The target was a STAS domain-containing protein from Geodermatophilus.

Target sequence: MSQGTADTTTSGDPWTGADTRPQAPSFTATLDQVHGVVRTRGHLDALAADLLSGSIVALQRQGHRELTVQLRPLATIDADARRLLTDLAGRLAVDGVRLTFE

Starting nanobody, numbered sequentially along the chain: QVQLVESGGGLVQAGGSLRLSCAASGFLASILALGWYRQAPGKQRELVAAIGFLRTTKYGDSVKGRFTISRGNAKNTVYLQMNSLSVEDTAVYYCARIIGGFGFPLPGGTVDYWGQGTQVTVSS

Predicted complex (target, then binder):
């Protein structure tokens, strides 16, 4: 196995640590495509809710008719994000898809 | 099969404008978030702008107020209007498709497909 052991030739280490972490809350989601579940962590701002909405619709297009978003233990959720997800749930219900938040 | 095709790059004088386009095709092209990243020589690839399924936008700090991302009516095409360009905007610009976050370092999402990139060069 080749081990491309590079000598330290960089003029600085951009990964030196303390300043590479986001200072604002981040958002992550895990998709359980077998059960139609999205598990979330972090701060849910409007963009995160929009991204989550796209993932939810993608699961719906894969054939899921019952979908669950696990928001707990979510640290915070912005009013814009709550409104976006509530609107999505209403639109999916018109199409016969149940979206629930836990 | 997913494809992201960028166009609109080129050479422009400082203070000028360019408009980039990205046409996404394939499964979920009109549904998932799309965005623009850029990479200047010797630098890490950075978010320029993203736009979601519901047209929520996010911009990198260095481009706020100068760049505008938009999404076409069919939602499979995104545009980046770049105004007041400076030499620091010189980079390869990549279209990206963003699928919800999986703990990847980008806030709110993970890029699952990249375009080939289009060069933007700003001359002084």
């Amino acid at each position: 196995m080749s081990q491309g052991t590079a000598d330290t030739t960089t003029s600085g280490d951009p990964w030196t640590g303390a300043d590479t972490r986001p200072q604002a809350p981040s958002f992550t989601a895990t998709l359980d495509q077998v059960h139609g579940v999205v598990r979330t962590r972090g701060h849910l701002d409007a963009l995160a809710a929009d991204l989550l909405s796209g993932s939810i619709v993608a699961l719906q297009r894969q054939g899921h008719r019952e979908l669950t978003v696990q928001l707990r233990p979510l640290a915070t959720i912005d009013a814009d994000a709550r409104r976006l997800l509530t609107d999505l749930a209403g639109r999916l219900a018109v199409d016969g898809v149940r979206l629930t938040f836990e | 099969q997913v494809q992201l095709v960028e166009s609109g790059g080129g050479l422009v004088q400082a203070g000028g404008s360019l408009r980039l386009s990205c046409a996404a095709s394939g499964f979920l092209a009109s549904i998932l978030a799309l965005g623009w990243y850029r990479q200047a020589p010797g630098k890490q690839r950075e978010l320029v702008a993203a736009i979601g399924f519901l047209r929520t936008t996010k911009y990198g700090d260095s481009v706020k107020g100068r760049f505008t991302i938009s999404r076409g009516n069919a939602k499979n095409t995104v545009y980046l209007q770049m105004n007041s360009l400076s030499v620091e905007d010189t980079a390869v610009y990549y279209c990206a498709r963003i699928i919800g976050g999986f703990g990847f370092p980008l806030p709110g999402g993970t890029v699952d497909y990249w375009g080939q990139g289009t060069q933007v060069t700003v001359s002084s």

All structures and binding outcomes here came from computational prediction, and none was measured.

## Variant 1: Leu32 to Lys

Leu32, in the binder's CDR1, had no consistent contact with the target. With lysine there, the variant scored about level with the starting nanobody, which remained the working design. The pose shifted, but Lys32 found no partner either, which probably explains why the added charge mattered so little.

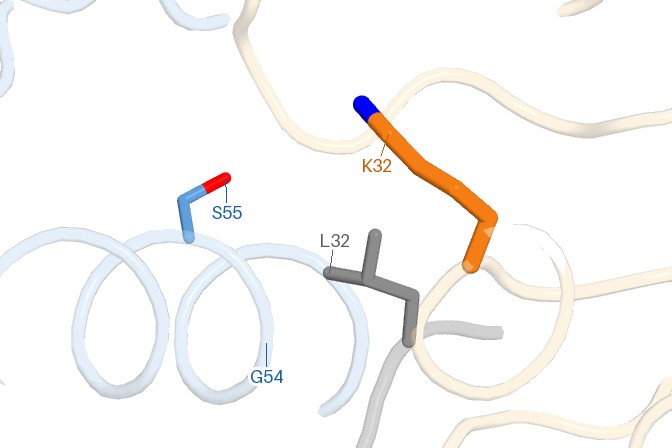
Leu32 to Lys, with the old side chain in gray, the new one in orange, and target Gly54 and Ser55 in blue. The close-ups each come from a single predicted structure, whose polar contacts are dashed; only those that persist from model to model count as bonds in the text.

## Variant 2: Gly108 to Pro

Proline replaced CDR3 Gly108, which grazed target Phe27 and Leu51. The modelled interaction got stronger, and the mutation was kept.

Pro108 made no lasting contact itself. In a shifted pose, however, binder Phe102 left target Leu31 and settled against target Phe27 and Leu51, while binder Phe104 formed a backbone-to-backbone hydrogen bond with target Phe27. Proline restricts the backbone and may have favored a better-fitting loop shape.

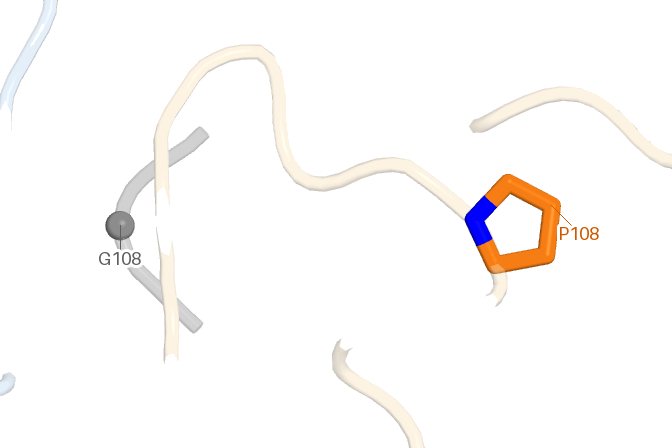
Gly108 to Pro, with the old binder laid onto the new pose.

## Variant 3: Ile31 to Thr

CDR1 Ile31 lay against target Gly54, Val57 and Arg61. Changing it to threonine was predicted to be harmful, so isoleucine stayed. Thr31 held only Val57, and binder Phe102 lost its packing against target Ala29. The smaller, more polar side chain probably covered this stretch of helix less well.

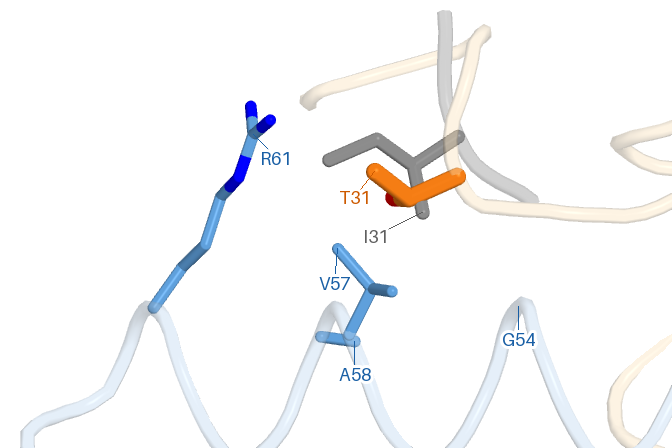
Ile31 to Thr, beside target Gly54, Val57, Ala58 and Arg61.

## Variant 4: Gly103 to Phe

Gly103 in CDR3, which only brushed target Phe27 and Thr28, became phenylalanine. Computed binding went up, and Phe103 joined Pro108 in the working design. The new residue rested on target Thr28, and binder Leu28 gained contact with target Arg61. The ring likely covered strand surface that glycine had left exposed.

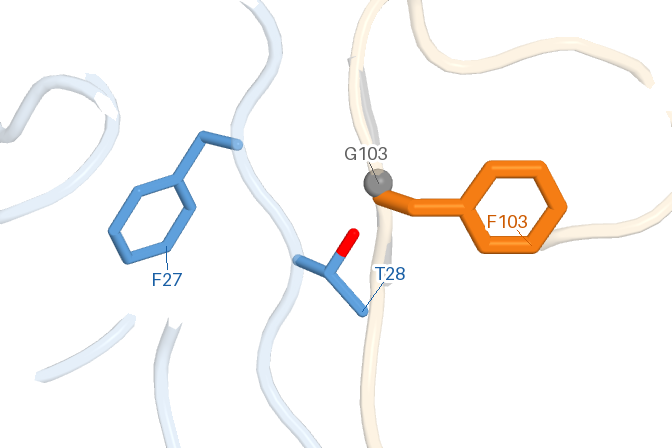
Gly103 to Phe, with target Phe27 and Thr28.

## Variant 5: Leu106 to Phe

CDR3 Leu106, in light contact with target Leu51, was exchanged for phenylalanine. This variant scored far below the working design and was dropped. The binder took a different pose, with Phe106 just reaching target Thr28. The bulkier ring may not have fitted the loop's earlier arrangement.

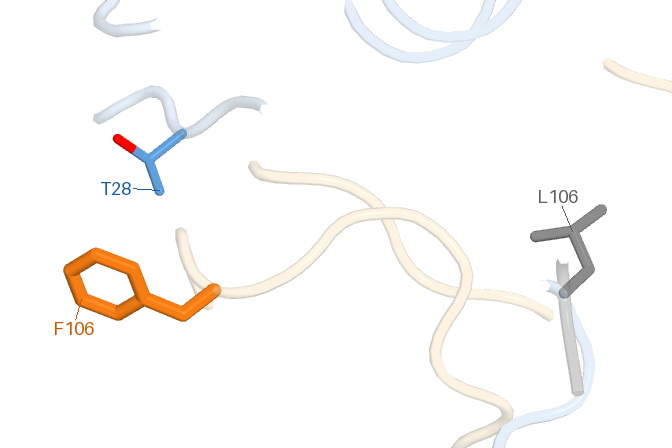
Leu106 to Phe near target Thr28, with the old binder laid onto the new pose.

## Variant 6: Phe102 to Leu and Leu106 to Arg

Two CDR3 residues changed together. Phe102 had nestled among target Phe27, Ala29, Leu51 and Leu52, sharing a backbone hydrogen bond with Ala29, while Leu106 skimmed Leu51. The pair underperformed badly in silico and was not kept.

In a shifted pose, Leu102 met target Leu31, Ser55 and Ala58, and Arg106 grazed target Ala29. Binder Ala33 and Leu47 picked up target Trp15, but binder Phe103 lost its packing and Phe104 its hydrogen bond along the target strand. Losing the aromatic anchor or placing a charge near a nonpolar surface could each have contributed.

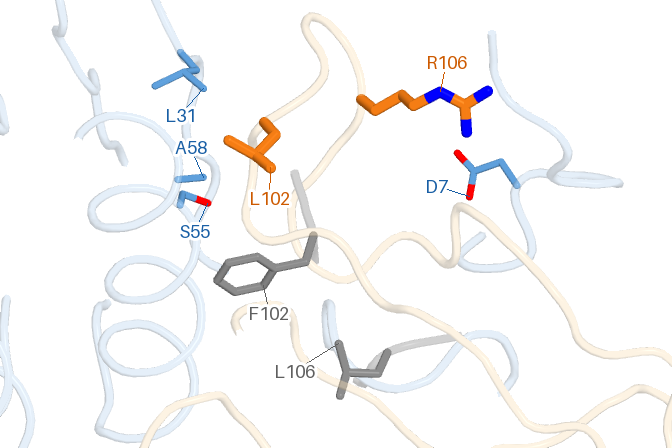
Phe102 to Leu and Leu106 to Arg, overlaid in the new pose with target Asp7, Leu31, Ser55 and Ala58.

## Variant 7: Leu32 to Ile and Phe102 to Leu

Binder Leu32 by now lightly touched target Gly54 and Ala58, and binder Phe102 bridged the target's strand and helix. With both mutated, the modelled interaction got much weaker, and neither change was retained.

Ile32 had no regular partner. Leu102 kept only its packing against target Ala29, without the hydrogen bond. Since position 32 had tolerated lysine, the missing ring was the likelier cause, although Leu102 was never tested alone.

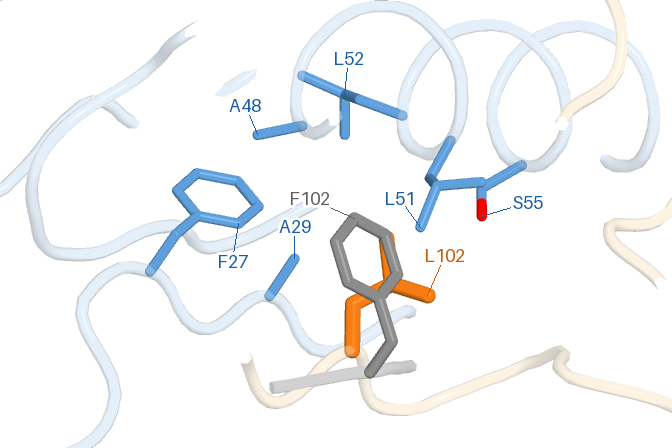
Phe102 to Leu among target Phe27, Ala29, Leu51 and Leu52.

## Variant 8: Phe102 to Glu

Glutamate replaced binder Phe102, whose partners were target Phe27, Ala29, Leu51 and Leu52. Computed binding fell sharply, so the working design stood. The pose shifted, Glu102 lay against target Thr28, and binder Phe104 lost both its packing and its hydrogen bond with target Phe27. A carboxylate is costly to bury and probably could not occupy the ring's hydrophobic site.

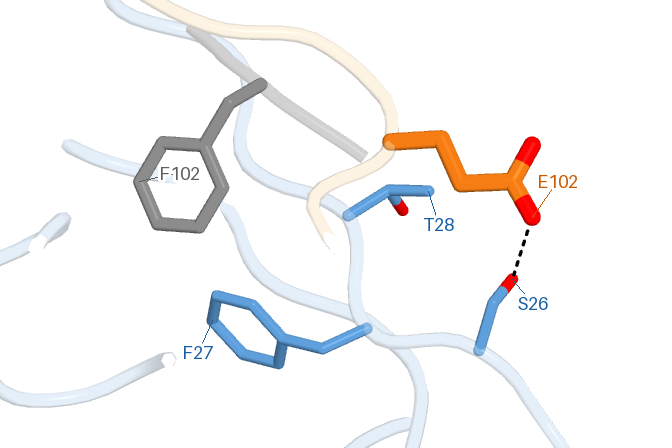
Phe102 to Glu, overlaid in the new pose with target Ser26, Phe27 and Thr28.

## Variant 9: Leu106 to Val

Binder Leu106, at the edge of contact with target Leu51, was shortened to valine. The mutation was predicted to be very harmful and was discarded. The nanobody docked differently, with Val106 brushing target Ala29. Both a larger and a smaller hydrophobic residue had now changed the pose, suggesting that leucine's shape supported CDR3 in a way its sparse target contact did not reveal.

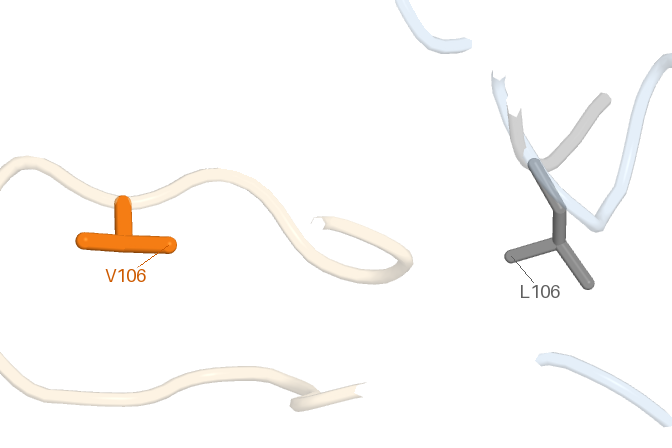
Leu106 to Val, with the old binder laid onto the new pose.

## Variant 10: Leu28 to Asn and Phe102 to Met

CDR1 Leu28 had leaned on target Ala58 and Arg61, and CDR3 Phe102 had filled its site between strand and helix. The double mutant scored far below the working design and was set aside.

The pose shifted, and Asn28 scarcely reached Arg61. Met102 preserved the backbone bond to target Ala29 but packed only against target Leu51. Both positions lost nonpolar contact, so either could have been responsible.

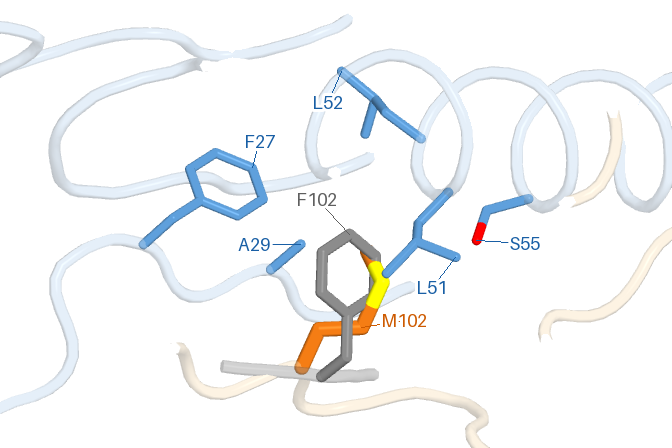
Phe102 to Met, overlaid in the new pose with target Phe27, Ala29, Leu51, Leu52 and Ser55.

## Variant 11: Phe102 to Tyr

Tyrosine added a hydroxyl to the binder ring that sat among target Phe27, Ala29, Leu51 and Leu52. The variant greatly underperformed in silico, and phenylalanine stayed.

In a shifted pose, Tyr102 contacted target Leu51 and Ser55, and the backbone bonds from binder positions 102 and 104 to the strand disappeared. New contacts with target Trp15 did not compensate. The site seemed to lack either room or a polar partner for the hydroxyl.

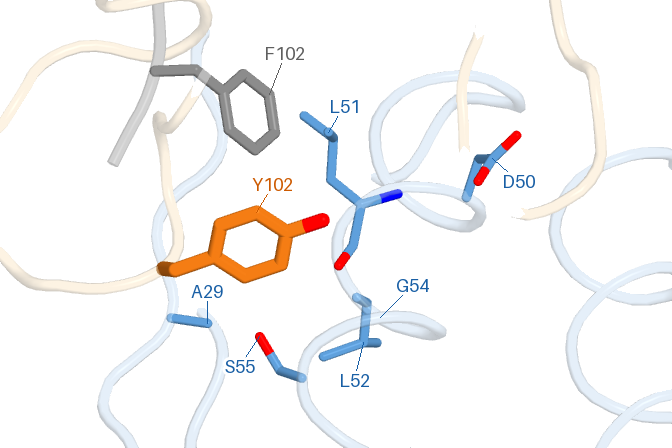
Phe102 to Tyr, overlaid in the new pose with target Ala29, Leu51, Leu52 and Ser55.

## Variant 12: Gly101 to Ile

CDR3 Gly101, which skimmed target Ala29, Thr30 and Leu31, became isoleucine. Computed binding went down, and glycine was retained. Ile101 gained packing against target Thr30, but neighboring binder Phe102 lost target Leu52. A branched residue here may have kept that ring from seating fully.

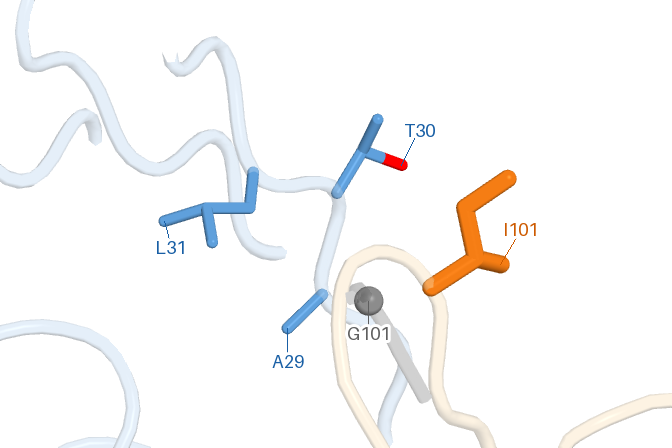
Gly101 to Ile, beside target Ala29, Thr30 and Leu31.

## Variant 13: Ala29 to Ser and Ser30 to Asp

Neither Ala29 nor Ser30 in the binder's CDR1 had a steady partner on the target. Mutated together, they outperformed the working design in silico, and both changes were carried forward.

Asp30 formed a salt bridge with target Arg61, while Ser29 remained unengaged. Binder Leu54 and Leu106 gained packing against target Leu84 and Leu51, respectively, and binder Thr56 lost target Ala46. The charge pair was a plausible source of the gain, but neither mutation was tested separately.

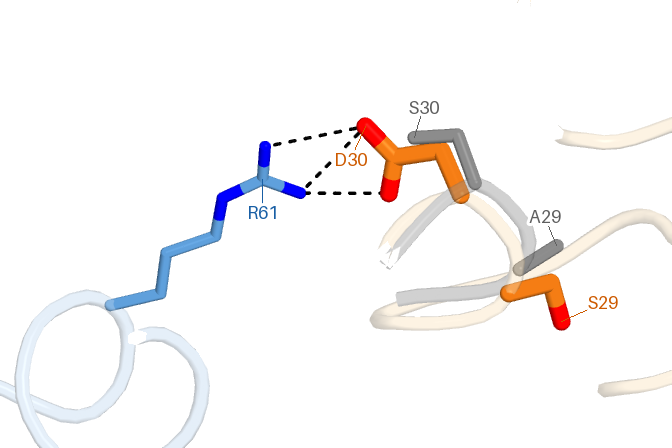
Ala29 to Ser and Ser30 to Asp, with target Arg61.

## Variant 14: Pro105 to Gly

Glycine replaced CDR3 Pro105, which made no consistent target contact. The modelled interaction became far weaker, so proline stayed.

Gly105 also had no partner, but the pose shifted. Despite some new contacts elsewhere, binder Phe27 and Leu28 lost target Arg61, and binder Ala33 lost target Leu51. Contacts at position 105 could not explain the drop; added flexibility may have unsettled the loop.

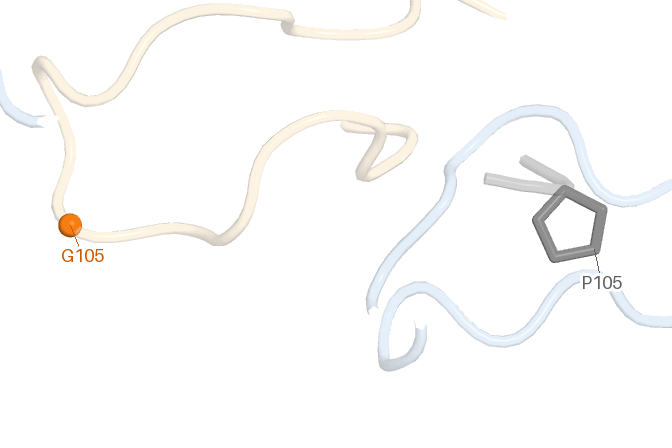
Pro105 to Gly, with the old binder laid onto the new pose.

## Variant 15: Ala33 to Thr and Gly101 to Thr

CDR1 Ala33 rested on target Leu51, and CDR3 Gly101 brushed target Ala29, Thr30, Leu31 and Ser55. With threonine at both positions, the variant scored below the working design and was not adopted.

Thr33 still met Leu51, while Thr101 packed against Thr30 and hydrogen-bonded to the Leu31 backbone. These contacts did not account for the decline. A need for glycine at 101 would fit the isoleucine result, though Thr33 may also have contributed.

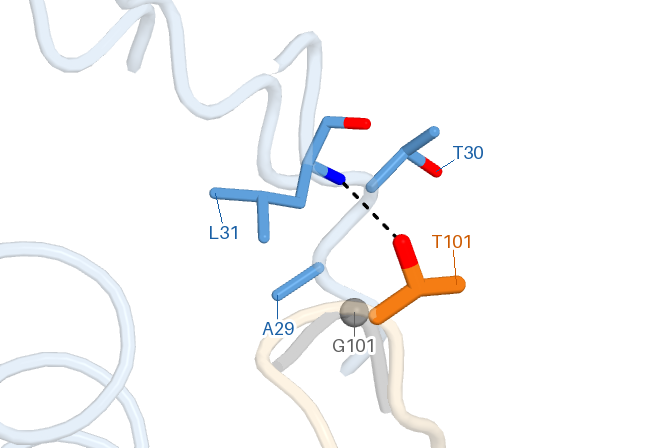
Gly101 to Thr, beside target Ala29, Thr30 and Leu31.

## Variant 16: Gly101 to Thr and Leu106 to Phe

Binder Gly101 lay loosely along the target strand, and binder Leu106 now sat against target Leu51. Replacing both was predicted to be severely harmful, leaving the working design unchanged. In a different pose, Thr101 contacted target Ala29 and Phe106 had no stable partner. Phe106 alone had earlier caused a similar disruption, making it the likelier main cause.

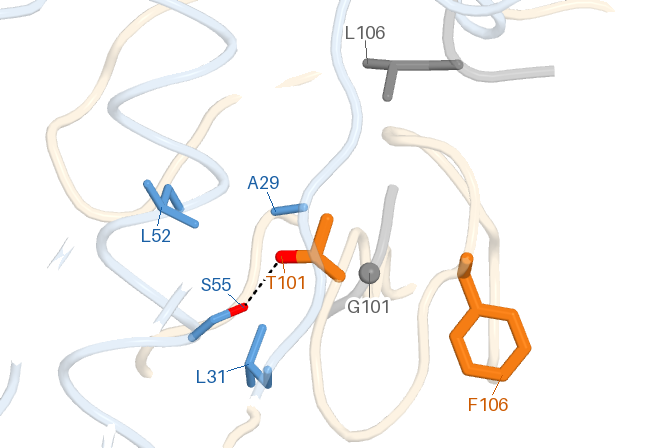
Gly101 to Thr and Leu106 to Phe, overlaid in the new pose with target Ala29, Leu31, Leu52 and Ser55.

## What the predictions favored

Variant 13 was the best design, scoring far above the start with a confidently predicted interface. It carried Ala29 to Ser, Ser30 to Asp, Gly103 to Phe and Gly108 to Pro.

Final sequence: QVQLVESGGGLVQAGGSLRLSCAASGFLSDILALGWYRQAPGKQRELVAAIGFLRTTKYGDSVKGRFTISRGNAKNTVYLQMNSLSVEDTAVYYCARIIGGFFFPLPPGTVDYWGQGTQVTVSS

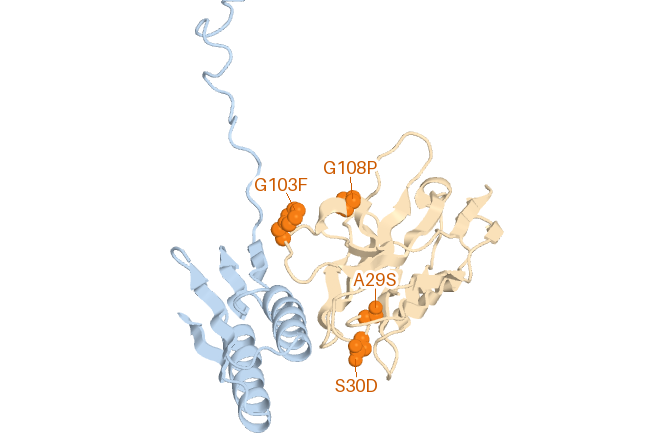
The final complex, with the target in pale blue, the binder in pale orange, and side chains that differ from the start as orange spheres.

The predictions favored an aromatic CDR3 lying along the target strand. Binder Phe102 sat among target Phe27, Ala29, Leu51 and Leu52, binder Phe103 covered target Thr28, and binder Phe104 met target Phe27, Leu47, Ala48 and Leu51. Backbone hydrogen bonds from positions 102 and 104 joined the loop to the strand. Gly101, Pro105, Leu106 and Pro108 were also preferred, probably for the shape they gave the loop.

In CDR1, the models favored hydrophobic Ile31 against the target helix around Val57 to Arg61. Leu28 beside it and an acidic residue at 30 facing Arg61 also looked useful, on the evidence of paired mutations only. CDR2 residues 53 to 56 hydrogen-bonded to target Asp50 in both the starting and final designs, but were never varied.

The predictions argued against replacing binder Phe102, even with tyrosine, resizing Leu106, loosening Pro105 to glycine, making Ile31 smaller and polar, or adding a branched side chain at 101.